# Substitutions in an antibody Fv against a CheW-like domain

How can an antibody cover a surface where nonpolar patches lie among acidic and basic side chains? Burying nonpolar atoms is generally favorable, but taking water away from a charge has a cost. A site on a CheW-like domain from Nitrosomonas poses this problem. All structures and outcomes here are computed, and none is measured.

Target sequence: MTINAMPERQSSLTEQINKKAQETSATIPVLGITIGEDRWLIPMSNISEILPVPKITPVFLTQPWFLGVINVRGNVYGLCDLSHYLDNTSTCISAKNRVFLTIPRLGVSYAMLAGSVLGIRNLMEFVPQSDHEDKRPVVAGIYKDRQDRLWRMLNLPALLQLESFQRAGS

Starting design: VH: QVQLVQSGAEVKKPGASVKVSCKAFGYTFTSYSMHWVRQAPGQGLEWVGWIKPADGKTNYAQKFQGRVTMTRDTSISTAYMELSRLRSDDTAVYYCARATKENDALAIWGQGTMVTVSS VL: DIQMTQSPSSVSASVGDRVTIACRASESIFIEANWYQQRPGKAPQLLIYADDGLASGVPSRFSGSGSGTDFTLTINSLQPEDFATYYCQQTYDLPLTFGGGTKLEIK

Predicted starting complex, target first:
Amino acid sequence: MTINAMPERQSSLTEQINKKAQETSATIPVLGITIGEDRWLIPMSNISEILPVPKITPVFLTQPWFLGVINVRGNVYGLCDLSHYLDNTSTCISAKNRVFLTIPRLGVSYAMLAGSVLGIRNLMEFVPQSDHEDKRPVVAGIYKDRQDRLWRMLNLPALLQLESFQRAGS
Amino acid sequence: QVQLVQSGAEVKKPGASVKVSCKAFGYTFTSYSMHWVRQAPGQGLEWVGWIKPADGKTNYAQKFQGRVTMTRDTSISTAYMELSRLRSDDTAVYYCARATKENDALAIWGQGTMVTVSS
Amino acid sequence: DIQMTQSPSSVSASVGDRVTIACRASESIFIEANWYQQRPGKAPQLLIYADDGLASGVPSRFSGSGSGTDFTLTINSLQPEDFATYYCQQTYDLPLTFGGGTKLEIK
Repeated sequence: MTINAMPERQSSLTEQINKKAQETSATIPVLGITIGEDRWLIPMSNISEILPVPKITPVFLTQPWFLGVINVRGNVYGLCDLSHYLDNTSTCISAKNRVFLTIPRLGVSYAMLAGSVLGIRNLMEFVPQSDHEDKRPVVAGIYKDRQDRLWRMLNLPALLQLESFQRAGS
Repeated sequence: QVQLVQSGAEVKKPGASVKVSCKAFGYTFTSYSMHWVRQAPGQGLEWVGWIKPADGKTNYAQKFQGRVTMTRDTSISTAYMELSRLRSDDTAVYYCARATKENDALAIWGQGTMVTVSS
Repeated sequence: DIQMTQSPSSVSASVGDRVTIACRASESIFIEANWYQQRPGKAPQLLIYADDGLASGVPSRFSGSGSGTDFTLTINSLQPEDFATYYCQQTYDLPLTFGGGTKLEIK
């Protein structure tokens, strides 16, 4: 059974997410997402837009985690499966998935396929954890929420600078 | 086998207190949060709160704040819920339930403890 | 507090039927909805976690779907053991809250 993306419903959710981010007066607003089974936070300052999964144009002879390109209002982005890149587990795309666009300060237009969106959060509500075992450069820190659940903060600039990530061609 | 075994039924008068126990078997007690959920006769499920057995940290639903105390004894893998100043509308089955590590789904439930509050 | 509203409150069905139960959250909980089955006189049992994740040992005839505020539990090809009460639950924010329940009865 394949769950098809429904543009109207997905657009409404995306509009709610973007509106919430503009209304937040938090010091550091963050997007909560899943990557595989794990909870991740992304600073909203690293994200220009969040949208439902658009039509993907395949690009051949690329790494399996590079899904192809997408067109967002005339701008072309390379779409990367974060679960596949980080954990070697391909994402089965469904209506729950979202794509976030990175801000263009690194000169390369990337989009990231995330699992589900878990809301816009205020990082001040989280407690940083100084004693953790995840030392990957893409992990900027580990945090606990009010329910004592663990979240990883994605270091998006570090991810975009990794040589293995920059080599999407096979 | 992973199992939660609760203490037996209790009959109490209004104004009294009750302490229900929940003994864990077959897993590392300190690795998972323990939740308490109640169900009045013929009614739905109501979350009371949780305890983290490793450090004793708790969180209670606002409705029970000031009347409920959750504790644990890690040496015997047992969680406790004490509810004070009982009223007739506290009559319910009280369940302990263990959440999973990855999410707050309540995957393992105790058999329930009936607490009856009557004059 | 996030309110979870289930519908219908009861449904009558026959063995072999397909049954759908709805749950609506008072605000977006994204995907953080769980479903439980409770047979008469028994403790609840987890069926579905995180919207559509099937809990261990749960038959594939059970499925969950939805996101945001609207969630659905579907039972395909109803079996005699499925006559029970079903509860949704949100885990997005504290306090954790349950729906009011849906009693599934034999027709």

HC and LC mark the binder's heavy and light chains, each numbered sequentially rather than by an antibody scheme. Each mutant is made from, and compared with, the best design so far.

## LC F30S

Problem: Is LC F30S predicted to improve or worsen binding?

Solution: It worsens predicted binding. LC F30, in CDR-L1, rests against target I17, V117, L118 and G119. Serine probably cannot cover this nonpolar patch, although the mutant yields no reliable pose to inspect. Phenylalanine stays.

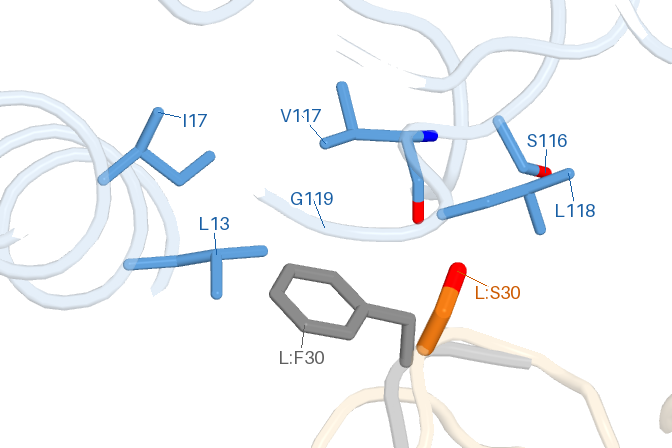
LC F30S is laid onto the earlier pose near target I17, V117 and L118, with the old side chain gray, the new one orange and target residues blue. Only one of the repeated predictions is pictured each time, with dashes for its possible hydrogen bonds; the text goes by what most predictions agree on, which may be fewer bonds.

## LC F30V

Problem: Compared with the best design so far, does LC F30V have improved predicted binding?

Solution: No, predicted binding declines, again without a dependable pose. Valine is nonpolar but short and branched, which suggests that this patch needs reach or a flat ring as well as hydrophobicity. The substitution is dropped.

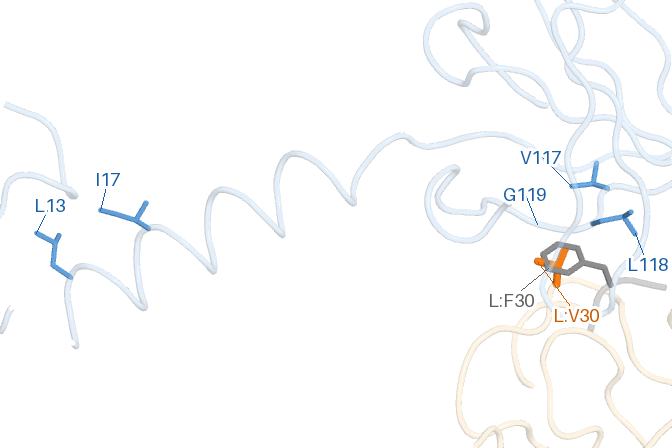
LC F30V is shown with target L13, I17, V117, L118 and G119.

## HC D104E and LC F30Y

Problem: Do HC D104E and LC F30Y leave predicted binding unchanged?

Solution: Yes, about unchanged, so neither is kept. In CDR-H3, HC D104 hydrogen-bonds to target Q147 and pairs with R149, whereas the longer glutamate pairs with R39. The binder shifts, placing LC Y30 against target I120 and R121. HC K101 gains a salt bridge to target E37, while HC W50 loses target Q147 and LC Y92 loses target R121. Gains and losses may cancel.

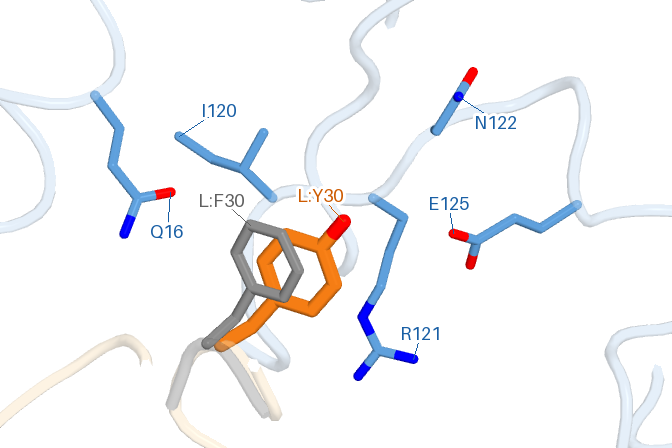
LC F30Y is shown near target I120 and R121, with the old binder laid onto the new pose.

## HC S33N

Problem: Is HC S33N bad news for predicted binding?

Solution: No, predicted binding rises, and the substitution is carried forward. Serine at this CDR-H1 position has no lasting target contact, while asparagine grazes Q147 and D148. HC K52 takes over the salt bridge to target D148 from HC K57, despite approaching the like-charged target K144. The longer polar side chain may help the heavy chain settle against this loop.

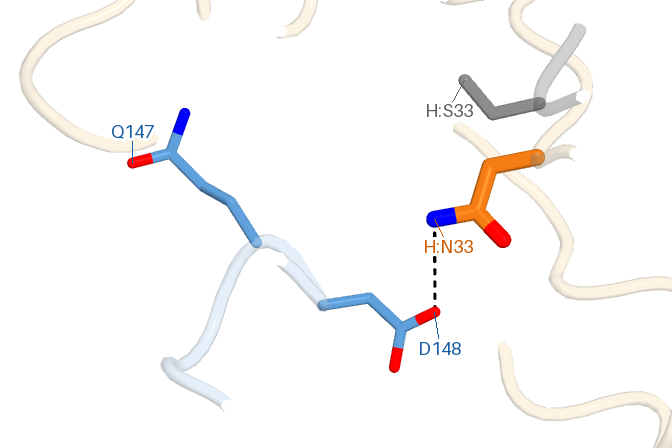
HC S33N is shown with target Q147 and D148.

## LC L94R

Problem: Is the LC L94R mutant worth pursuing for binding?

Solution: No, it is predicted to bind worse. LC L94, in CDR-L3, lies against target R146 and Q147. Arginine still meets Q147 and hydrogen-bonds to the R146 backbone, but the pose moves, separating HC W50 from target Q147 and loosening HC K52 from target D148. These losses may outweigh the new bonds. Leucine stays.

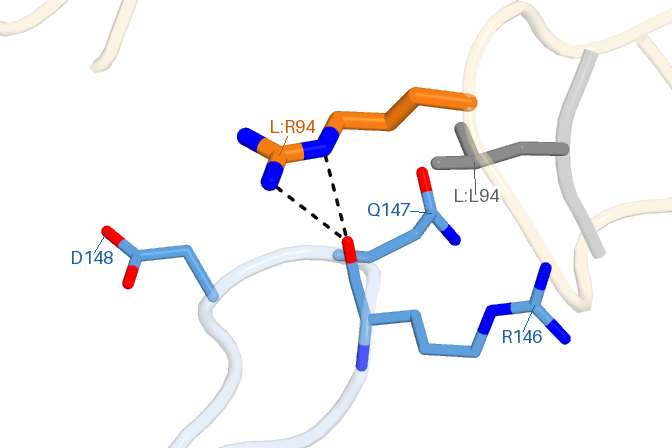
LC L94R is shown with target R146, Q147 and D148.

## HC E102Y and LC I31S

Problem: Do HC E102Y and LC I31S leave predicted affinity intact?

Solution: No, predicted affinity drops sharply, and neither is kept. HC E102, in CDR-H3, makes a backbone hydrogen bond with target R39, and LC I31, in CDR-L1, covers target S116 and L118. The mutant cannot be placed reliably. Losing an acid near arginine or losing nonpolar cover could hurt, but the effects cannot be separated.

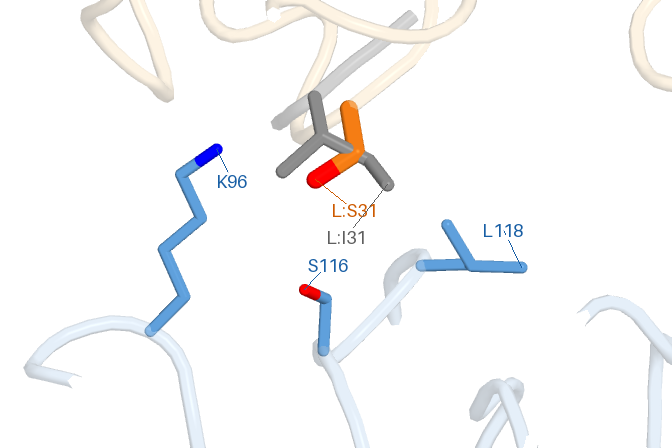
LC I31S is laid onto the earlier pose beside target K96, S116 and L118.

## LC Y49K and LC L94A

Problem: Are LC Y49K and LC L94A predicted to improve or worsen binding?

Solution: They worsen predicted binding and are dropped. Framework residue LC Y49 brushes target E37, while lysine brushes R9 instead. LC A94 makes a backbone hydrogen bond with target Q147 but lacks leucine's packing. As the binder moves, LC F30 loses target V117 and L118. Reduced nonpolar contact is a plausible cause, though neither substitution is isolated.

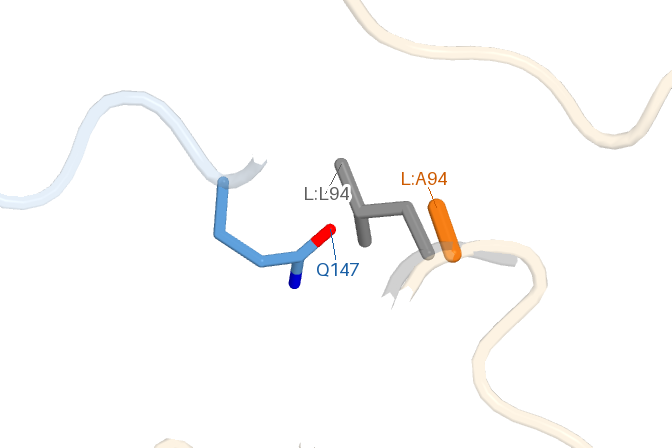
LC L94A is shown near target Q147, with the old binder laid onto the new pose.

## LC F30Y and LC G53K

Problem: Does the mutant with LC F30Y and LC G53K have improved predicted binding?

Solution: Yes, predicted binding improves, and both are carried forward. Tyrosine preserves the ring's contacts with target V117, L118 and G119. In CDR-L2, lysine forms a salt bridge with target E37, where glycine has no stable contact. The charge pair is an attractive explanation, but the credit belongs to the substitutions together.

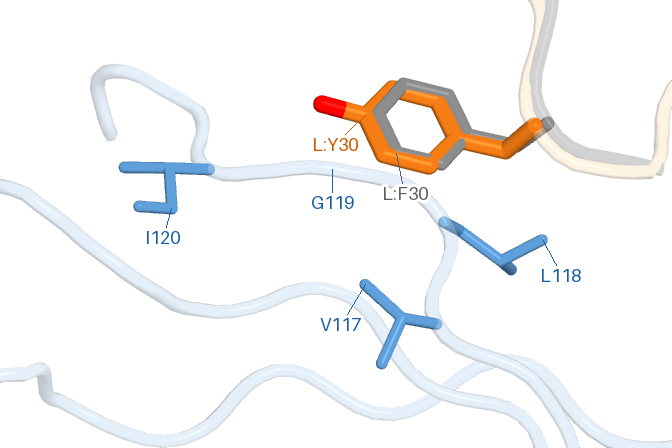
LC F30Y is shown with target V117, L118, G119 and I120.

## LC Y30F and LC Y92D

Problem: Do LC Y30F and LC Y92D leave predicted binding unchanged?

Solution: No, predicted binding falls steeply. LC Y92, in CDR-L3, leans against target R121, and aspartate replaces this with a salt bridge. The pose shifts, LC E32 loses target R121 and L118, and LC F30 misses target V117. The new acid may compete with LC E32 for the same arginine. Both tyrosines stay.

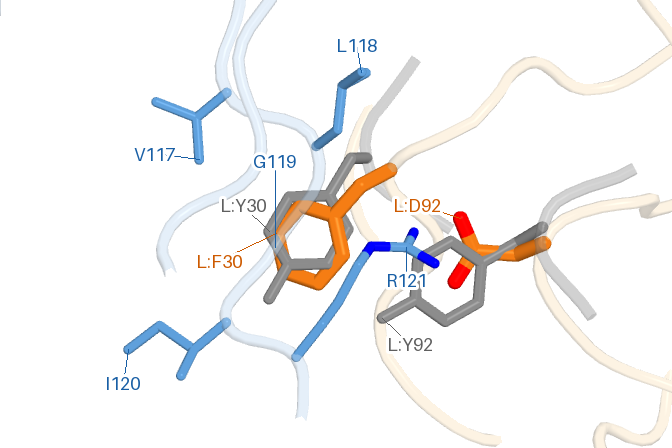
LC Y30F and LC Y92D are shown with target residues V117 through R121.

## HC N33F and LC Y92D

Problem: Are HC N33F and LC Y92D bad news for predicted binding?

Solution: Yes, predicted binding suffers greatly, and neither is kept. HC F33 replaces a light polar contact with a ring against target D148, which HC W50 no longer touches. LC D92 again pairs with target R121 while LC E32 loses it. Either this exchange or a nonpolar ring covering an acid could be costly.

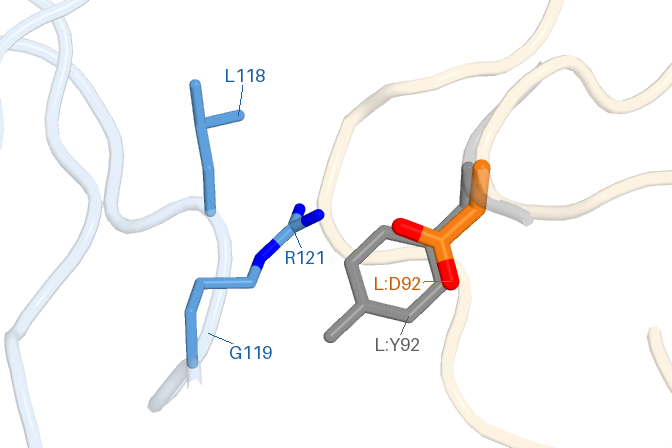
LC Y92D is shown with target L118, G119 and R121.

## HC D104T

Problem: Is the HC D104T mutant worth pursuing for binding?

Solution: Yes, it is predicted to bind far better and becomes the best design so far. HC D104 now hydrogen-bonds to target Q147 without its original salt bridge to R149, and threonine makes no persistent contact. The contacts do not explain the gain. Possibly a small neutral residue avoids the cost of partly burying an acid.

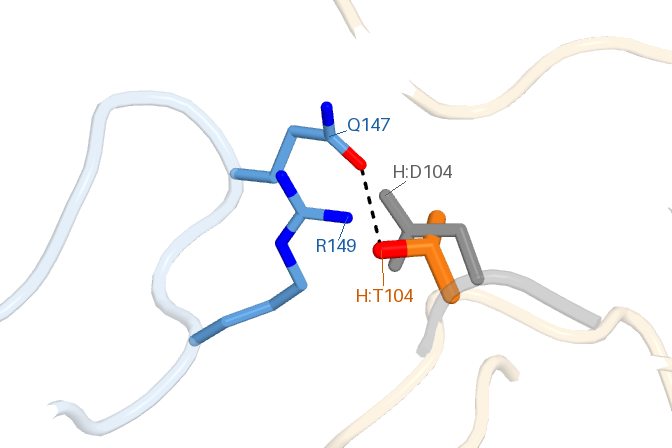
HC D104T is shown with target Q147 and R149.

## HC N33Y

Problem: Does HC N33Y leave predicted affinity intact?

Solution: No, predicted affinity drops a long way. HC N33 now hydrogen-bonds to target D148, as does tyrosine, which also presses against it. However, the D148 salt bridge passes from HC K52 to HC K57, and HC W50 loses target Q147. A ring here seems to crowd its neighbors, consistent with the mutant containing HC N33F. Asparagine stays.

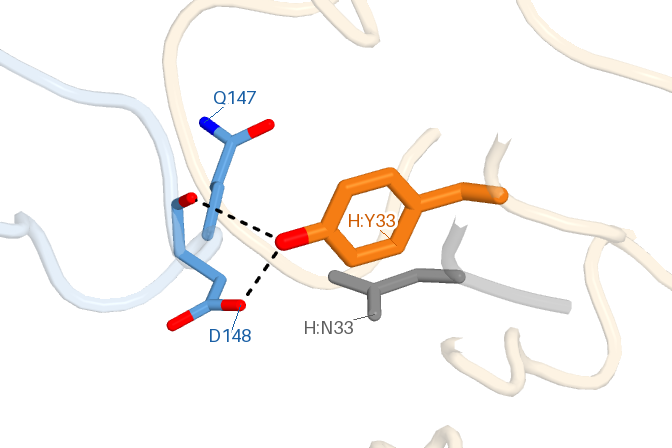
HC N33Y is shown with target Q147 and D148.

## LC Y30N and LC Y92F

Problem: Are LC Y30N and LC Y92F predicted to improve or worsen binding?

Solution: They worsen predicted binding and are dropped. LC N30 retains target V117 and L118 and hydrogen-bonds to the L118 backbone, but loses G119. LC F92, lacking the hydroxyl, only skims target R121 and nearby residues. Looser packing at either position could be responsible.

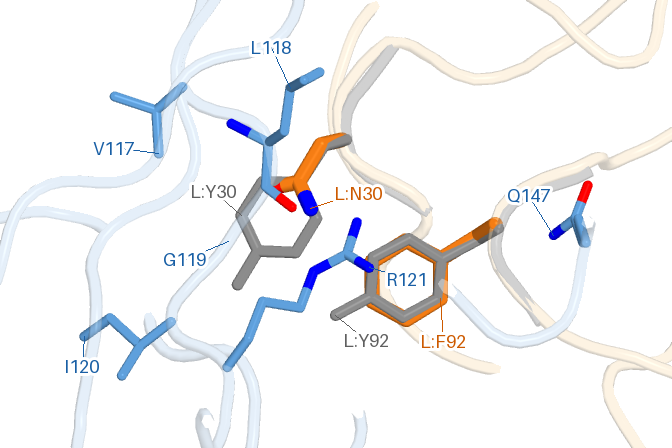
LC Y30N and LC Y92F are shown with target V117, L118, R121 and Q147.

## LC Y30H

Problem: Compared with the best design so far, does LC Y30H have improved predicted binding?

Solution: No, predicted binding declines. Histidine touches target V117, L118 and G119 just as tyrosine does, so the contacts leave the result unexplained. Its smaller, more polar ring may suit the patch less well. Tyrosine stays.

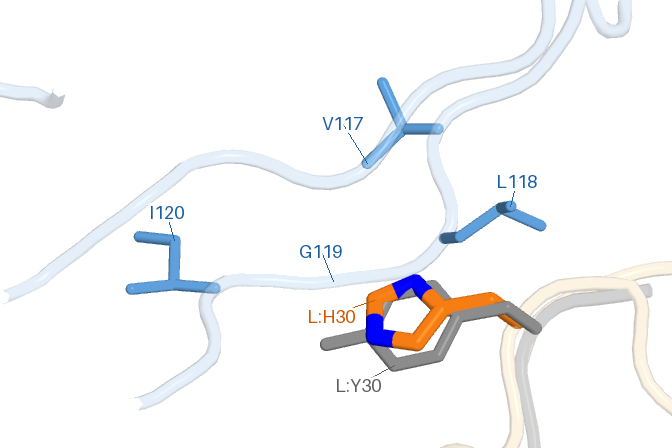
LC Y30H is shown with target V117, L118, G119 and I120.

## LC Y30L

Problem: Does LC Y30L leave predicted binding unchanged?

Solution: No, predicted binding goes down sharply. Leucine holds target L118 but loses V117 and G119, and LC Y92 parts from target R121. A branched side chain apparently cannot lie along this stretch as a flat ring does. Tyrosine stays.

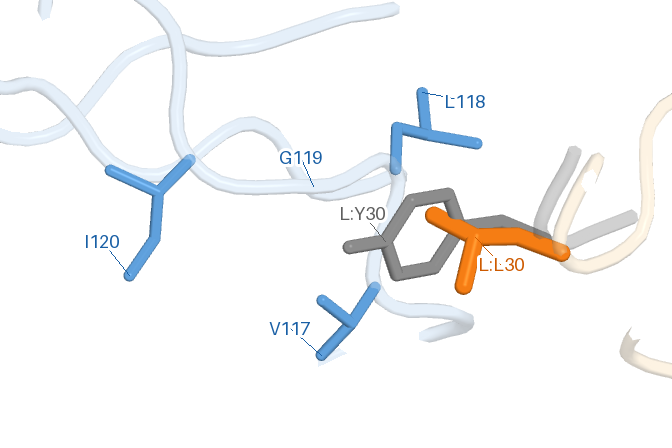
LC Y30L is shown with target V117, L118, G119 and I120.

## What this target wants from a binder

The best design overall carries HC S33N, HC D104T, LC F30Y and LC G53K. It is predicted to bind far better than the start, with a confidently modelled interface.

Final design: VH: QVQLVQSGAEVKKPGASVKVSCKAFGYTFTSYNMHWVRQAPGQGLEWVGWIKPADGKTNYAQKFQGRVTMTRDTSISTAYMELSRLRSDDTAVYYCARATKENTALAIWGQGTMVTVSS VL: DIQMTQSPSSVSASVGDRVTIACRASESIYIEANWYQQRPGKAPQLLIYADDKLASGVPSRFSGSGSGTDFTLTINSLQPEDFATYYCQQTYDLPLTFGGGTKLEIK

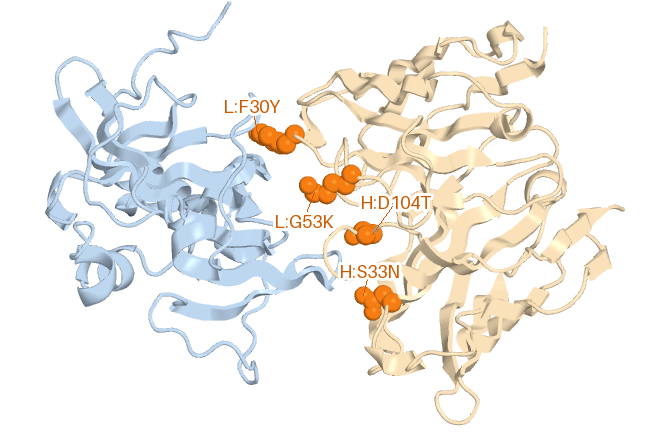
The whole final complex is shown with the target pale blue, the binder pale orange and side chains that differ from the start as orange spheres.

The predictions favor a broad aromatic ring at LC 30 over target V117, L118 and G119, with nonpolar LC I31 alongside. Tyrosine outranks histidine and leucine, but is never compared with phenylalanine in isolation. They also favor keeping LC Y92 against target R121 and LC L94 against target R146 and Q147.

Around target Q147 and D148, the preferred arrangement is a compact hydrogen-bonding asparagine at HC 33, supported by HC W50 and HC K52, with neutral threonine at HC 104. Complementary charges complete the modelled interface: LC E32 meets target R39, R121 and R149, LC D51 and LC D52 meet target K96, and LC K53 lies against target E37.

The predictions disfavor small or aliphatic residues at LC 30, bulky rings at HC 33 and arginine at LC 94. On the evidence of paired substitutions only, they also discourage an acid at LC 92 and shortened side chains at LC 31 or LC 94.